Student: What surface does this nanobody cover on its target, an archaeal ZPR1-type zinc finger domain-containing protein?

The target is: MDSIKNQKCPFCLKNSATLSEDEKNIKEVGKVFILKLKCDACGINTQEVEIEGNKKPKVEFKVKNQNDLKKQIIKSSSAIIKIPELKISIKPTENSVGDITTVQEFIDNLIKYIQETNEISSNEYKKSEKLLDELDAAKENNGNITLIIEDKEGNSAIV

The starting nanobody is: QVQLVESGGSLVQPGGSLRLSCAASGRTFGIPAMGWFRQAPGKEREFVAAINWSDDEPNYADSAKGRFTLSRDNTKNTVYLQMNSLKPDDTAVYYCAAFTNSFKGGYIEYIVYWGQGTQVTVSS

The predicted pose of the binder on its target:
């Protein structure tokens, strides 16, 4: 990871920002850059990801078994993530950072988000205990969900 | 696009209190941070307080610490600035700001959206 300290913060304009870049080589995707901005004065702390190689604007992945839970999700801050079986659509306004997680971590974070707030963009299931039960079932290999990532910049993948 | 609407600016006596609010609307991108800035006549716009959506701990400028409290509602679309022990030096137009970013072909573009501002006047 390379970093440069004391840069001008794009939000508060003080020379208190640290810009960081890390890179990872991920099988079947290639090189992925992780870009961070942290400002000690105003507290901005954000992260973005870029895929260097072939960029795909739409990715589809079915979660069928325990090995699928170990697969990695690379998503940019502009990605829309959908789970059609559950009528879930997670728009960038609900998820503003780029990240690399496992499928299991993504599901765990989604469960936590639903428990803490009632505002996921979905038709009928955004607040129900049934929704949480179905997400738990997907983790336990007792149900099937499909992850669809729509990212016009092509900086998202599941591998 | 993010739209920001401030309210709560008023005339107050020194030592008084005031609560500003800012509601965000729009459907383009997530907002990693929101905060407040202020601009007094003849001075540059300065940071007052901000909260990062990834954690619940606000950050404050030195001039605001101990007197101002930044908070947000449960929906995370509205932030509030509670201002106590107001001084004439706090007189300014207070602006709500939302920090966003997007990735563009090998670099990150940072965009700050601004509200129209709300006047706070602390008369001596």
């Amino acid at each position: 990871m390379d970093s440069i300290k004391n840069q001008k913060c794009p939000f508060c304009l003080k020379n208190s920002a640290t810009l960081s870049e890390d890179e990872k080589n991920i099988k079947e995707v290639g090189k992925v850059f992780i870009l961070k901005l942290k400002c000690d004065a105003c507290g901005i702390n954000t992260q973005e990801v870029e895929i260097e190689g072939n960029k795909k604007p739409k990715v589809e992945f079915k979660v069928k078994n325990q090995n699928d839970l170990k697969k990695q999700i690379i998503k940019s801050s502009s990605a829309i993530i959908k789970i059609p079986e559950l009528k879930i659509s997670i728009k960038p306004t609900e998820n503003s950072v780029g990240d690399i997680t496992t499928v299991q971590e993504f599901i765990d974070n989604l469960i936590k988000y639903i428990q803490e707030t009632n505002e996921i963009s979905s038709n009928e299931y955004k607040k129900s205990e049934k929704l949480l039960d179905e997400l738990d079932a997907a983790k336990e290999n007792n149900g099937n969900i499909t992850l669809i990532i729509e990212d016009k910049e092509g900086n998202s993948a599941i591998v | 696009q993010v739209q920001l609407v401030e309210s709560g600016g008023s005339l107050v006596q020194p030592g008084g209190s005031l609560r500003l609010s800012c509601a965000a609307s729009g459907r383009t991108f997530g907002i990693p941070a929101m905060g407040w800035f202020r601009q007094a006549p003849g001075k540059e716009r300065e940071f007052v307080a901000a909260i990062n959506w990834s954690d619940d701990e606000p950050n404050y400028a030195d001039s605001a610490k101990g007197r101002f409290t930044l908070s947000r509602d449960n929906t995370k679309n509205t932030v509030y600035l509670q201002m106590n022990s107001l001084k004439p030096d706090d007189t300014a137009v207070y602006y709500c700001a939302a920090f966003t970013n997007s990735f563009k072909g090998g670099y990150i573009e940072y965009i700050v959206y601004w509200g129209q501002g709300t006047q706070v006047t602390v008369s001596s």

Tutor: It covers a hydrophobic patch made of target Pro10, Phe11, Leu35, Leu37 and Ile44, bordered by Cys12 and Cys42 and by the acidic Glu48 and Glu50. Numbering is sequential along each chain, not an antibody scheme. Every structure and outcome here is computed, and nothing is measured.

Student: How about tyrosine in place of Gly106 and threonine in place of Ile108, both in the nanobody's CDR3?

Tutor: That candidate ranks lower than the start. Gly106 has a backbone hydrogen bond to target Glu50, and Ile108 lies against target Leu35 and Glu48. No reliable pose emerges, so either added bulk or lost hydrophobic contact could be responsible.

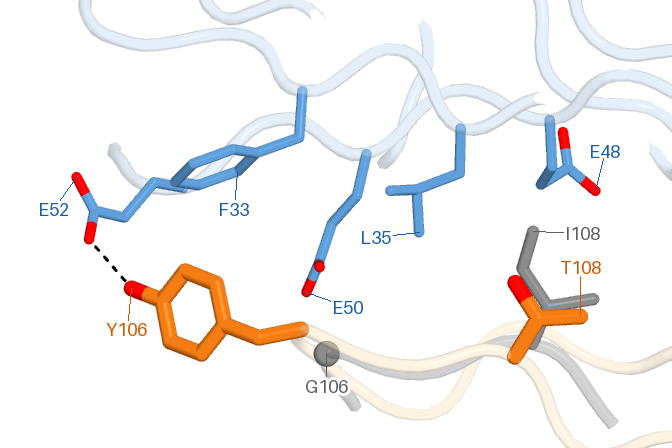
Tyrosine for Gly106 and threonine for Ile108 near target Leu35, Glu48 and Glu50, with old side chains gray, new ones orange and target residues blue. Dashes in these pictures mark polar contacts in a single prediction; a bond that most other predictions lack is treated as absent in the text.

Student: And just leucine in place of Ile108?

Tutor: It is predicted to be tolerated, with no real gain, so the start remains the running best. Leucine, similarly sized and hydrophobic, meets the same target Leu35 and Glu48.

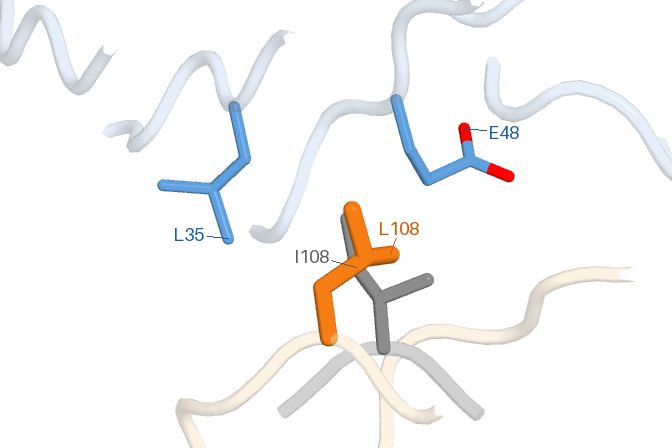
Leucine for Ile108, beside target Leu35 and Glu48.

Student: Tyrosine in place of Arg27 in CDR1, with phenylalanine in place of Ala97 in CDR3?

Tutor: The pair is expected to reduce affinity. Arg27 only grazes target Thr93, while Ala97 sits against target Phe11. A ring may not fit there, but with two swaps and an uncertain pose, that is a guess.

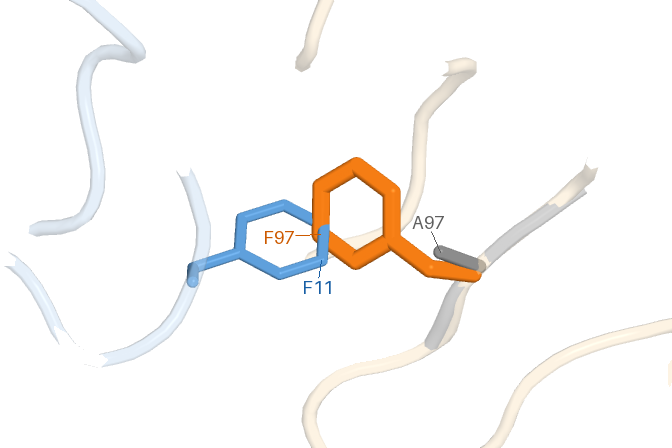
Phenylalanine for Ala97 beside target Phe11, with the variant laid onto the earlier pose.

Student: What about leucine in place of Phe29 in CDR1 and glutamine in place of Val112 in CDR3?

Tutor: This ranks lower, without a trustworthy pose. Phe29 brushes target Ser78, Pro92 and Thr93, and Val112 rests on target Phe11. Polar glutamine may suit that ring poorly, though either swap could matter.

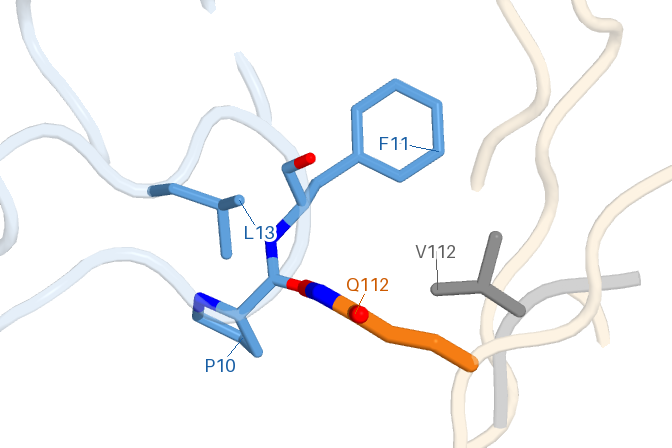
Glutamine for Val112, near target Pro10, Phe11 and Leu13.

Student: Suppose we put tyrosine in place of Asn52 in CDR2 and in place of Phe103 in CDR3.

Tutor: The candidate is predicted to bind more weakly. Asn52 hydrogen-bonds to the backbone of target Gly43 and Asn45, which a bulky ring might not manage. Phe103 covers target Leu35, Glu48 and Glu50. The new pose is too uncertain to separate the effects.

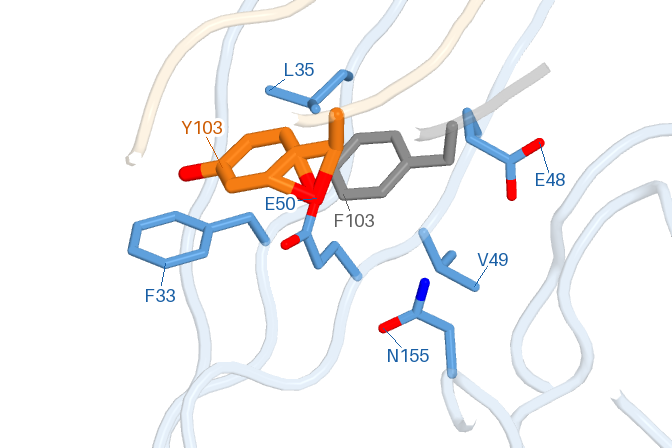
Tyrosine for Phe103, near target Leu35, Glu48 and Glu50.

Student: Glutamate in place of Asn59 in CDR2, plus proline in place of Val112?

Tutor: Together they are predicted to be damaging, and no dependable pose forms. Asn59 lies against target Cys42 and Gly43, where a charge may be unwelcome. Proline could also distort the backbone beside target Phe11.

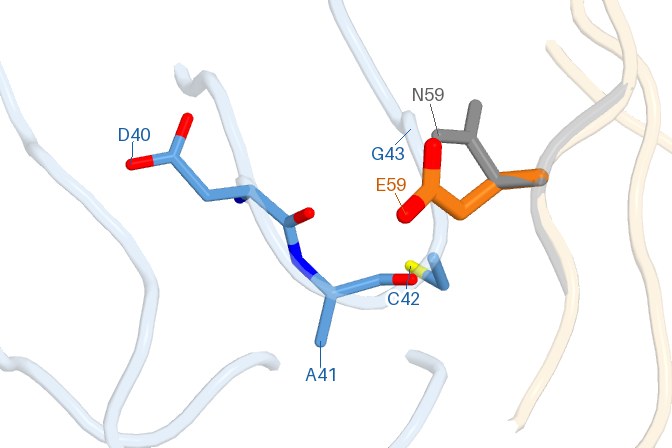
Glutamate for Asn59 near target Asp40 to Gly43, with the variant laid onto the earlier pose.

Student: And leucine in place of Asn59, alone?

Tutor: It ranks lower, again with no credible pose. Leucine is close to asparagine in size but has no amide, so I infer that the target loop at Cys42 and Gly43 prefers a neutral, polar neighbor.

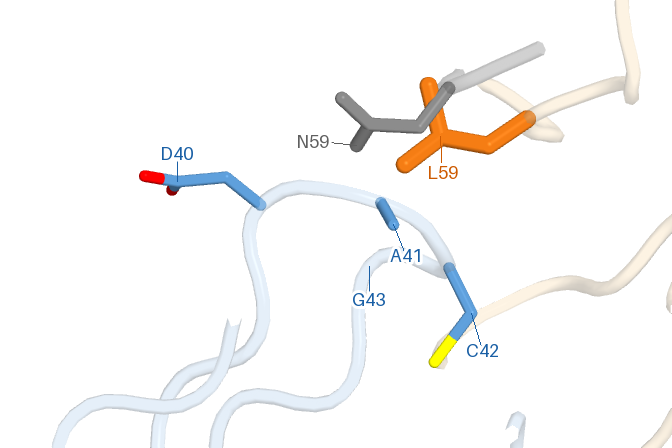
Leucine for Asn59, near target Asp40 to Gly43.

Student: What of asparagine in place of Gly30 in CDR1 and phenylalanine in place of Tyr110 in CDR3?

Tutor: This is expected to enhance affinity and becomes the running best. Gly30 hardly reaches the target, whereas Asn30 hydrogen-bonds to target Ser77 and pairs its backbone with target Thr93. Phe110 keeps tyrosine's contacts with target Pro10 and Leu37. The new bonds are a plausible cause, but neither swap is isolated.

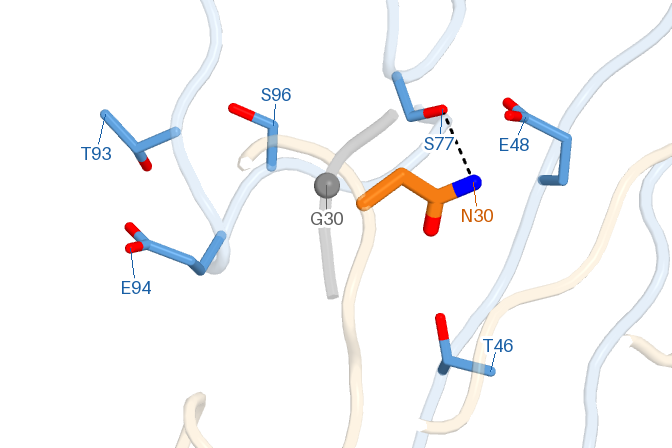
Asparagine for Gly30 near target Ser77, Thr93 and Glu94, with the old binder laid onto the new pose.

Student: From there, valine in place of Ala33 in CDR1 and histidine in place of Trp53 in CDR2?

Tutor: That ranks far lower, and its pose is unresolved. Ala33 nestles against target Phe11 and Ile44, and Trp53 against target Glu94. Branched valine may crowd the hydrophobic patch, though histidine could share the blame.

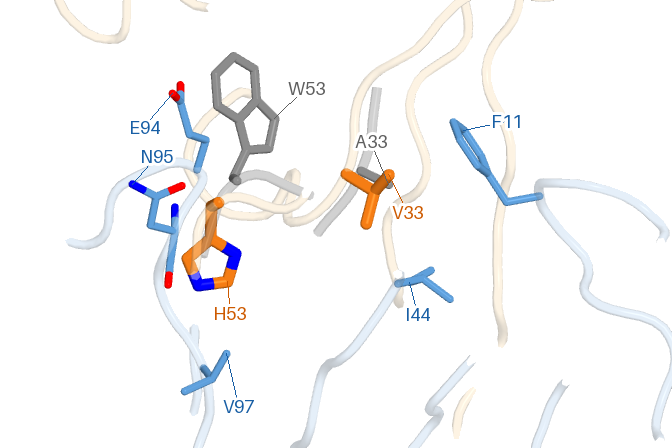
Valine for Ala33 and histidine for Trp53, near target Phe11, Ile44 and Glu94.

Student: How does alanine in place of Pro32 fare?

Tutor: It is predicted to bind far more weakly, with no convincing pose. Pro32 touches target Thr46 in the running best. That contact hardly explains so large a loss, so proline's rigidity may be holding CDR1 in shape.

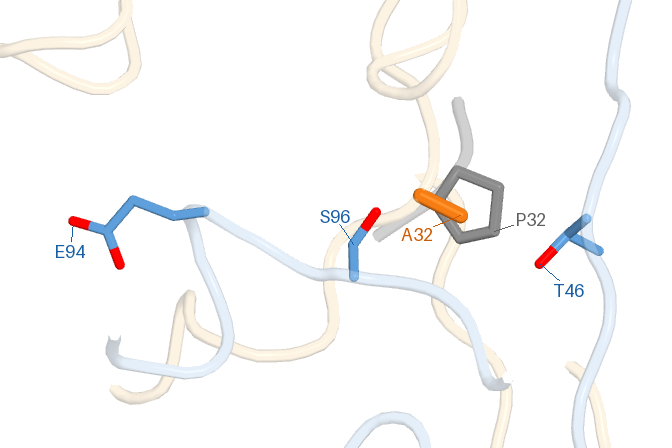
Alanine for Pro32, near target Thr46, Glu94 and Ser96.

Student: And alanine in place of Phe103?

Tutor: It ranks about level, and the running best stands. The ring meets target Phe33, Leu35, Glu48 and Glu50, while alanine keeps only Glu50. Nanobody Ile108 gains contacts with target Glu48, Val49 and Glu50, which may compensate.

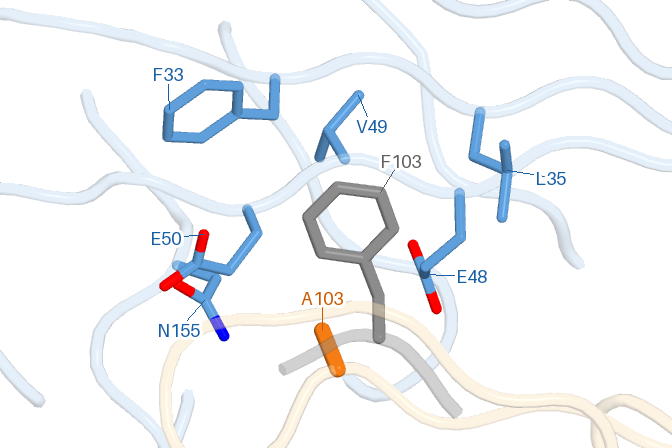
Alanine for Phe103, near target Phe33, Leu35, Glu48 and Glu50.

Student: Alanine in place of Trp53, with tyrosine in place of Phe110?

Tutor: The pair is predicted to be advantageous and is carried forward. Ala53 keeps tryptophan's contact with target Glu94 and adds Asn95, while nanobody Lys76 also reaches Glu94. The restored Tyr110 still meets target Pro10 and Leu37. Less bulk may let that target loop settle closer, although the swaps come together and nanobody Gly106 loses its bond to target Glu50.

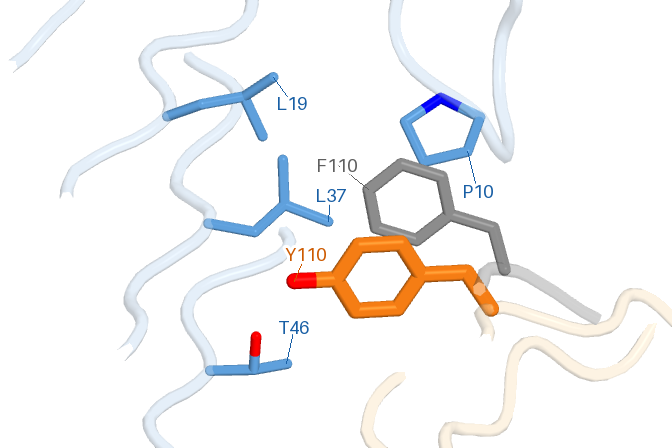
Tyrosine for Phe110, near target Pro10, Leu19 and Leu37.

Student: What about leucine in place of both Phe99 and Ile108, in CDR3?

Tutor: This ranks lower than the running best. Phe99 spans target Pro10, Phe11, Leu37 and Ile44, but leucine reaches only the first two. Leu108 also loses isoleucine's contact and backbone bond with target Glu50. Since Leu108 alone is tolerated in the starting design, the missing ring is the likelier cause.

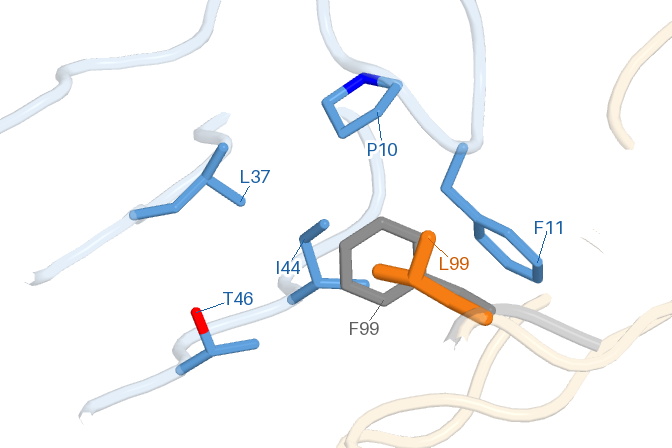
Leucine for Phe99, among target Pro10, Phe11, Leu37 and Ile44.

Student: And arginine in place of Tyr107, with leucine in place of Ile108?

Tutor: This candidate is predicted to bind more tightly and becomes the running best. Both residues at 107 only skim target Glu50, and Leu108 keeps target Leu35 and Glu48 while losing Glu50. The contacts don't explain the gain, though a positive charge may suit this acidic area.

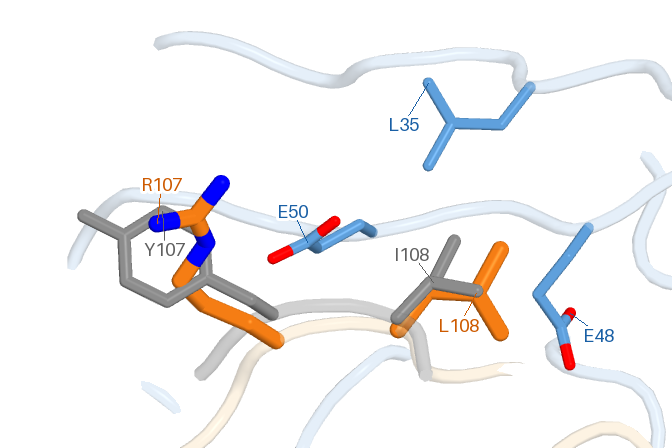
Arginine for Tyr107 and leucine for Ile108, near target Leu35, Glu48 and Glu50.

Student: What does alanine in place of Phe103 do in this background?

Tutor: It ranks higher and is kept. Alanine gives up the ring's contacts with target Glu153 and Asn155 but retains Glu48 and Glu50. Nanobody Gly105 and Gly106 gain backbone hydrogen bonds to target Glu50, and Asn30 gains one to target Glu94. Removing the ring may let CDR3 draw closer. The same swap is neutral in the earlier background, so context matters.

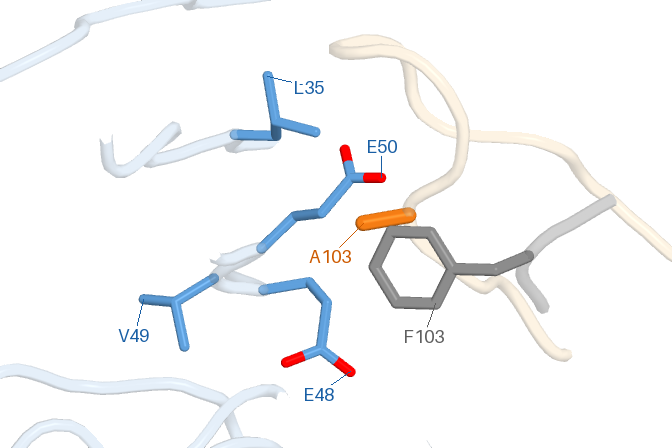
Alanine for Phe103 near target Glu48 and Glu50, with the old binder laid onto the new pose.

Student: And alanine in place of Phe29?

Tutor: That is expected to reduce affinity. Phe29 now rests on target Ser78, Pro92 and Thr93, and alanine misses Ser78. Target Glu94 also loses its backbone bond to nanobody Asn30 and its salt bridge to nanobody Lys76, suggesting that the ring steadies this region.

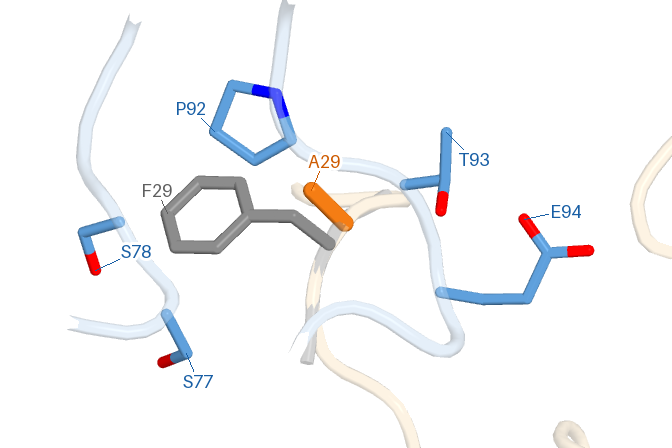
Alanine for Phe29, near target Ser78, Pro92 and Thr93.

Student: Leucine in place of Phe29, with aspartate in place of Tyr110?

Tutor: The combination is predicted to be severely damaging. Leucine loses target Ser78 and scarcely reaches Pro92 and Thr93, and nanobody Thr28 and Asn30 lose backbone bonds to that loop. Asp110 keeps target Pro10 but loses Leu37, placing a charge beside hydrophobic surface. Both swaps may contribute.

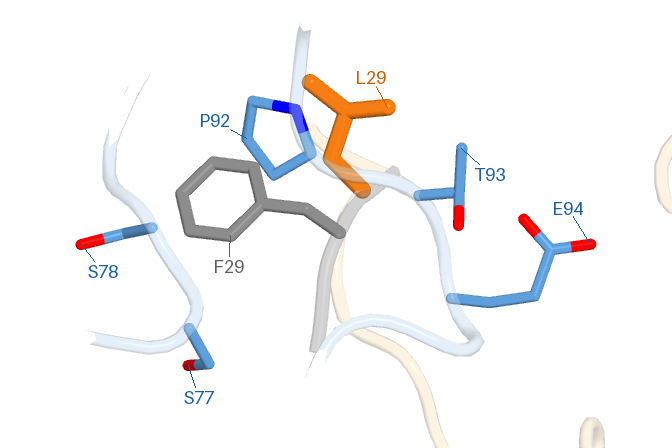
Leucine for Phe29, near target Ser78, Pro92, Thr93 and Glu94.

Student: What about leucine in place of Phe29 with methionine in place of Gly106?

Tutor: It ranks far lower. Met106 keeps the backbone bond to target Glu50 and adds contacts with target Phe33 and Glu52. Leu29 bonds to the backbone of target Glu94, but the ring's packing disappears, as do the backbone bonds from nanobody Thr28 and Asn30. That repeated loss points toward Leu29, without clearing methionine.

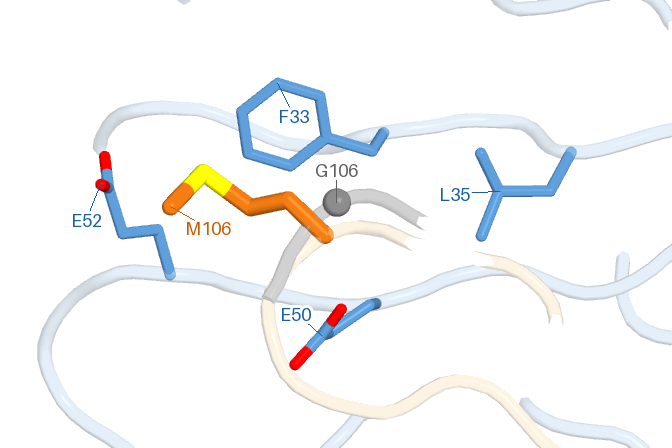
Methionine for Gly106, near target Phe33, Leu35, Glu50 and Glu52.

Student: Which design is best overall?

Tutor: The one carrying Asn30, Ala53, Ala103, Arg107 and Leu108, with Tyr110 restored. It ranks far higher than the start, and its predicted interface is confident.

Its sequence is: QVQLVESGGSLVQPGGSLRLSCAASGRTFNIPAMGWFRQAPGKEREFVAAINASDDEPNYADSAKGRFTLSRDNTKNTVYLQMNSLKPDDTAVYYCAAFTNSAKGGRLEYIVYWGQGTQVTVSS

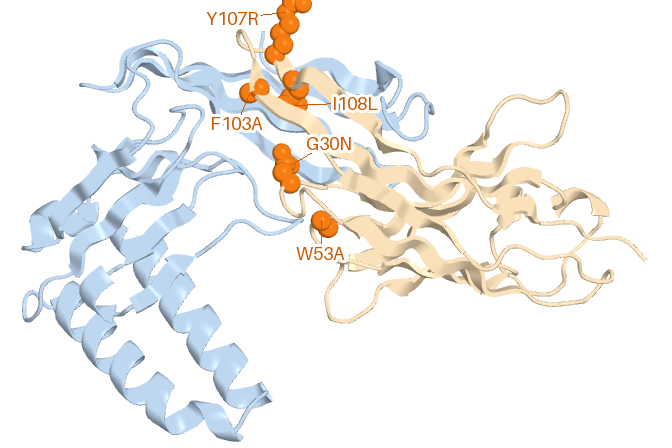
The final complex, with the target pale blue, the binder pale orange and side chains that differ from the start as orange spheres.

Student: So what does this target want from a binder?

Tutor: The predictions favor hydrophobic cover for target Pro10, Phe11, Leu35, Leu37 and Ile44. On the nanobody, that means rings at 99 and 110, leucine or isoleucine at 108, Val112, and small alanines at 33 and 97. Framework Phe37 and Phe47 flank target Cys12.

Around that core, they favor hydrogen bonds. Nanobody Asn52 and Asn59 meet the backbone of target Gly43 and Cys42, while Gly105 and Gly106 reach target Glu50, apparently helped by a small residue at 103. Nanobody Phe29 and Asn30 engage target Ser77, Ser78 and Pro92 to Glu94, with Pro32 probably shaping CDR1. Ala53 and Arg107 accompany gains, though neither is isolated.

The clearest things to avoid are alanine at nanobody 29 or 32 and leucine at 59. On the weaker evidence of paired swaps, the predictions also discourage leucine at 29 or 99, extra bulk at 33, 52, 97 or 106, and charged or polar replacements over the hydrophobic patch.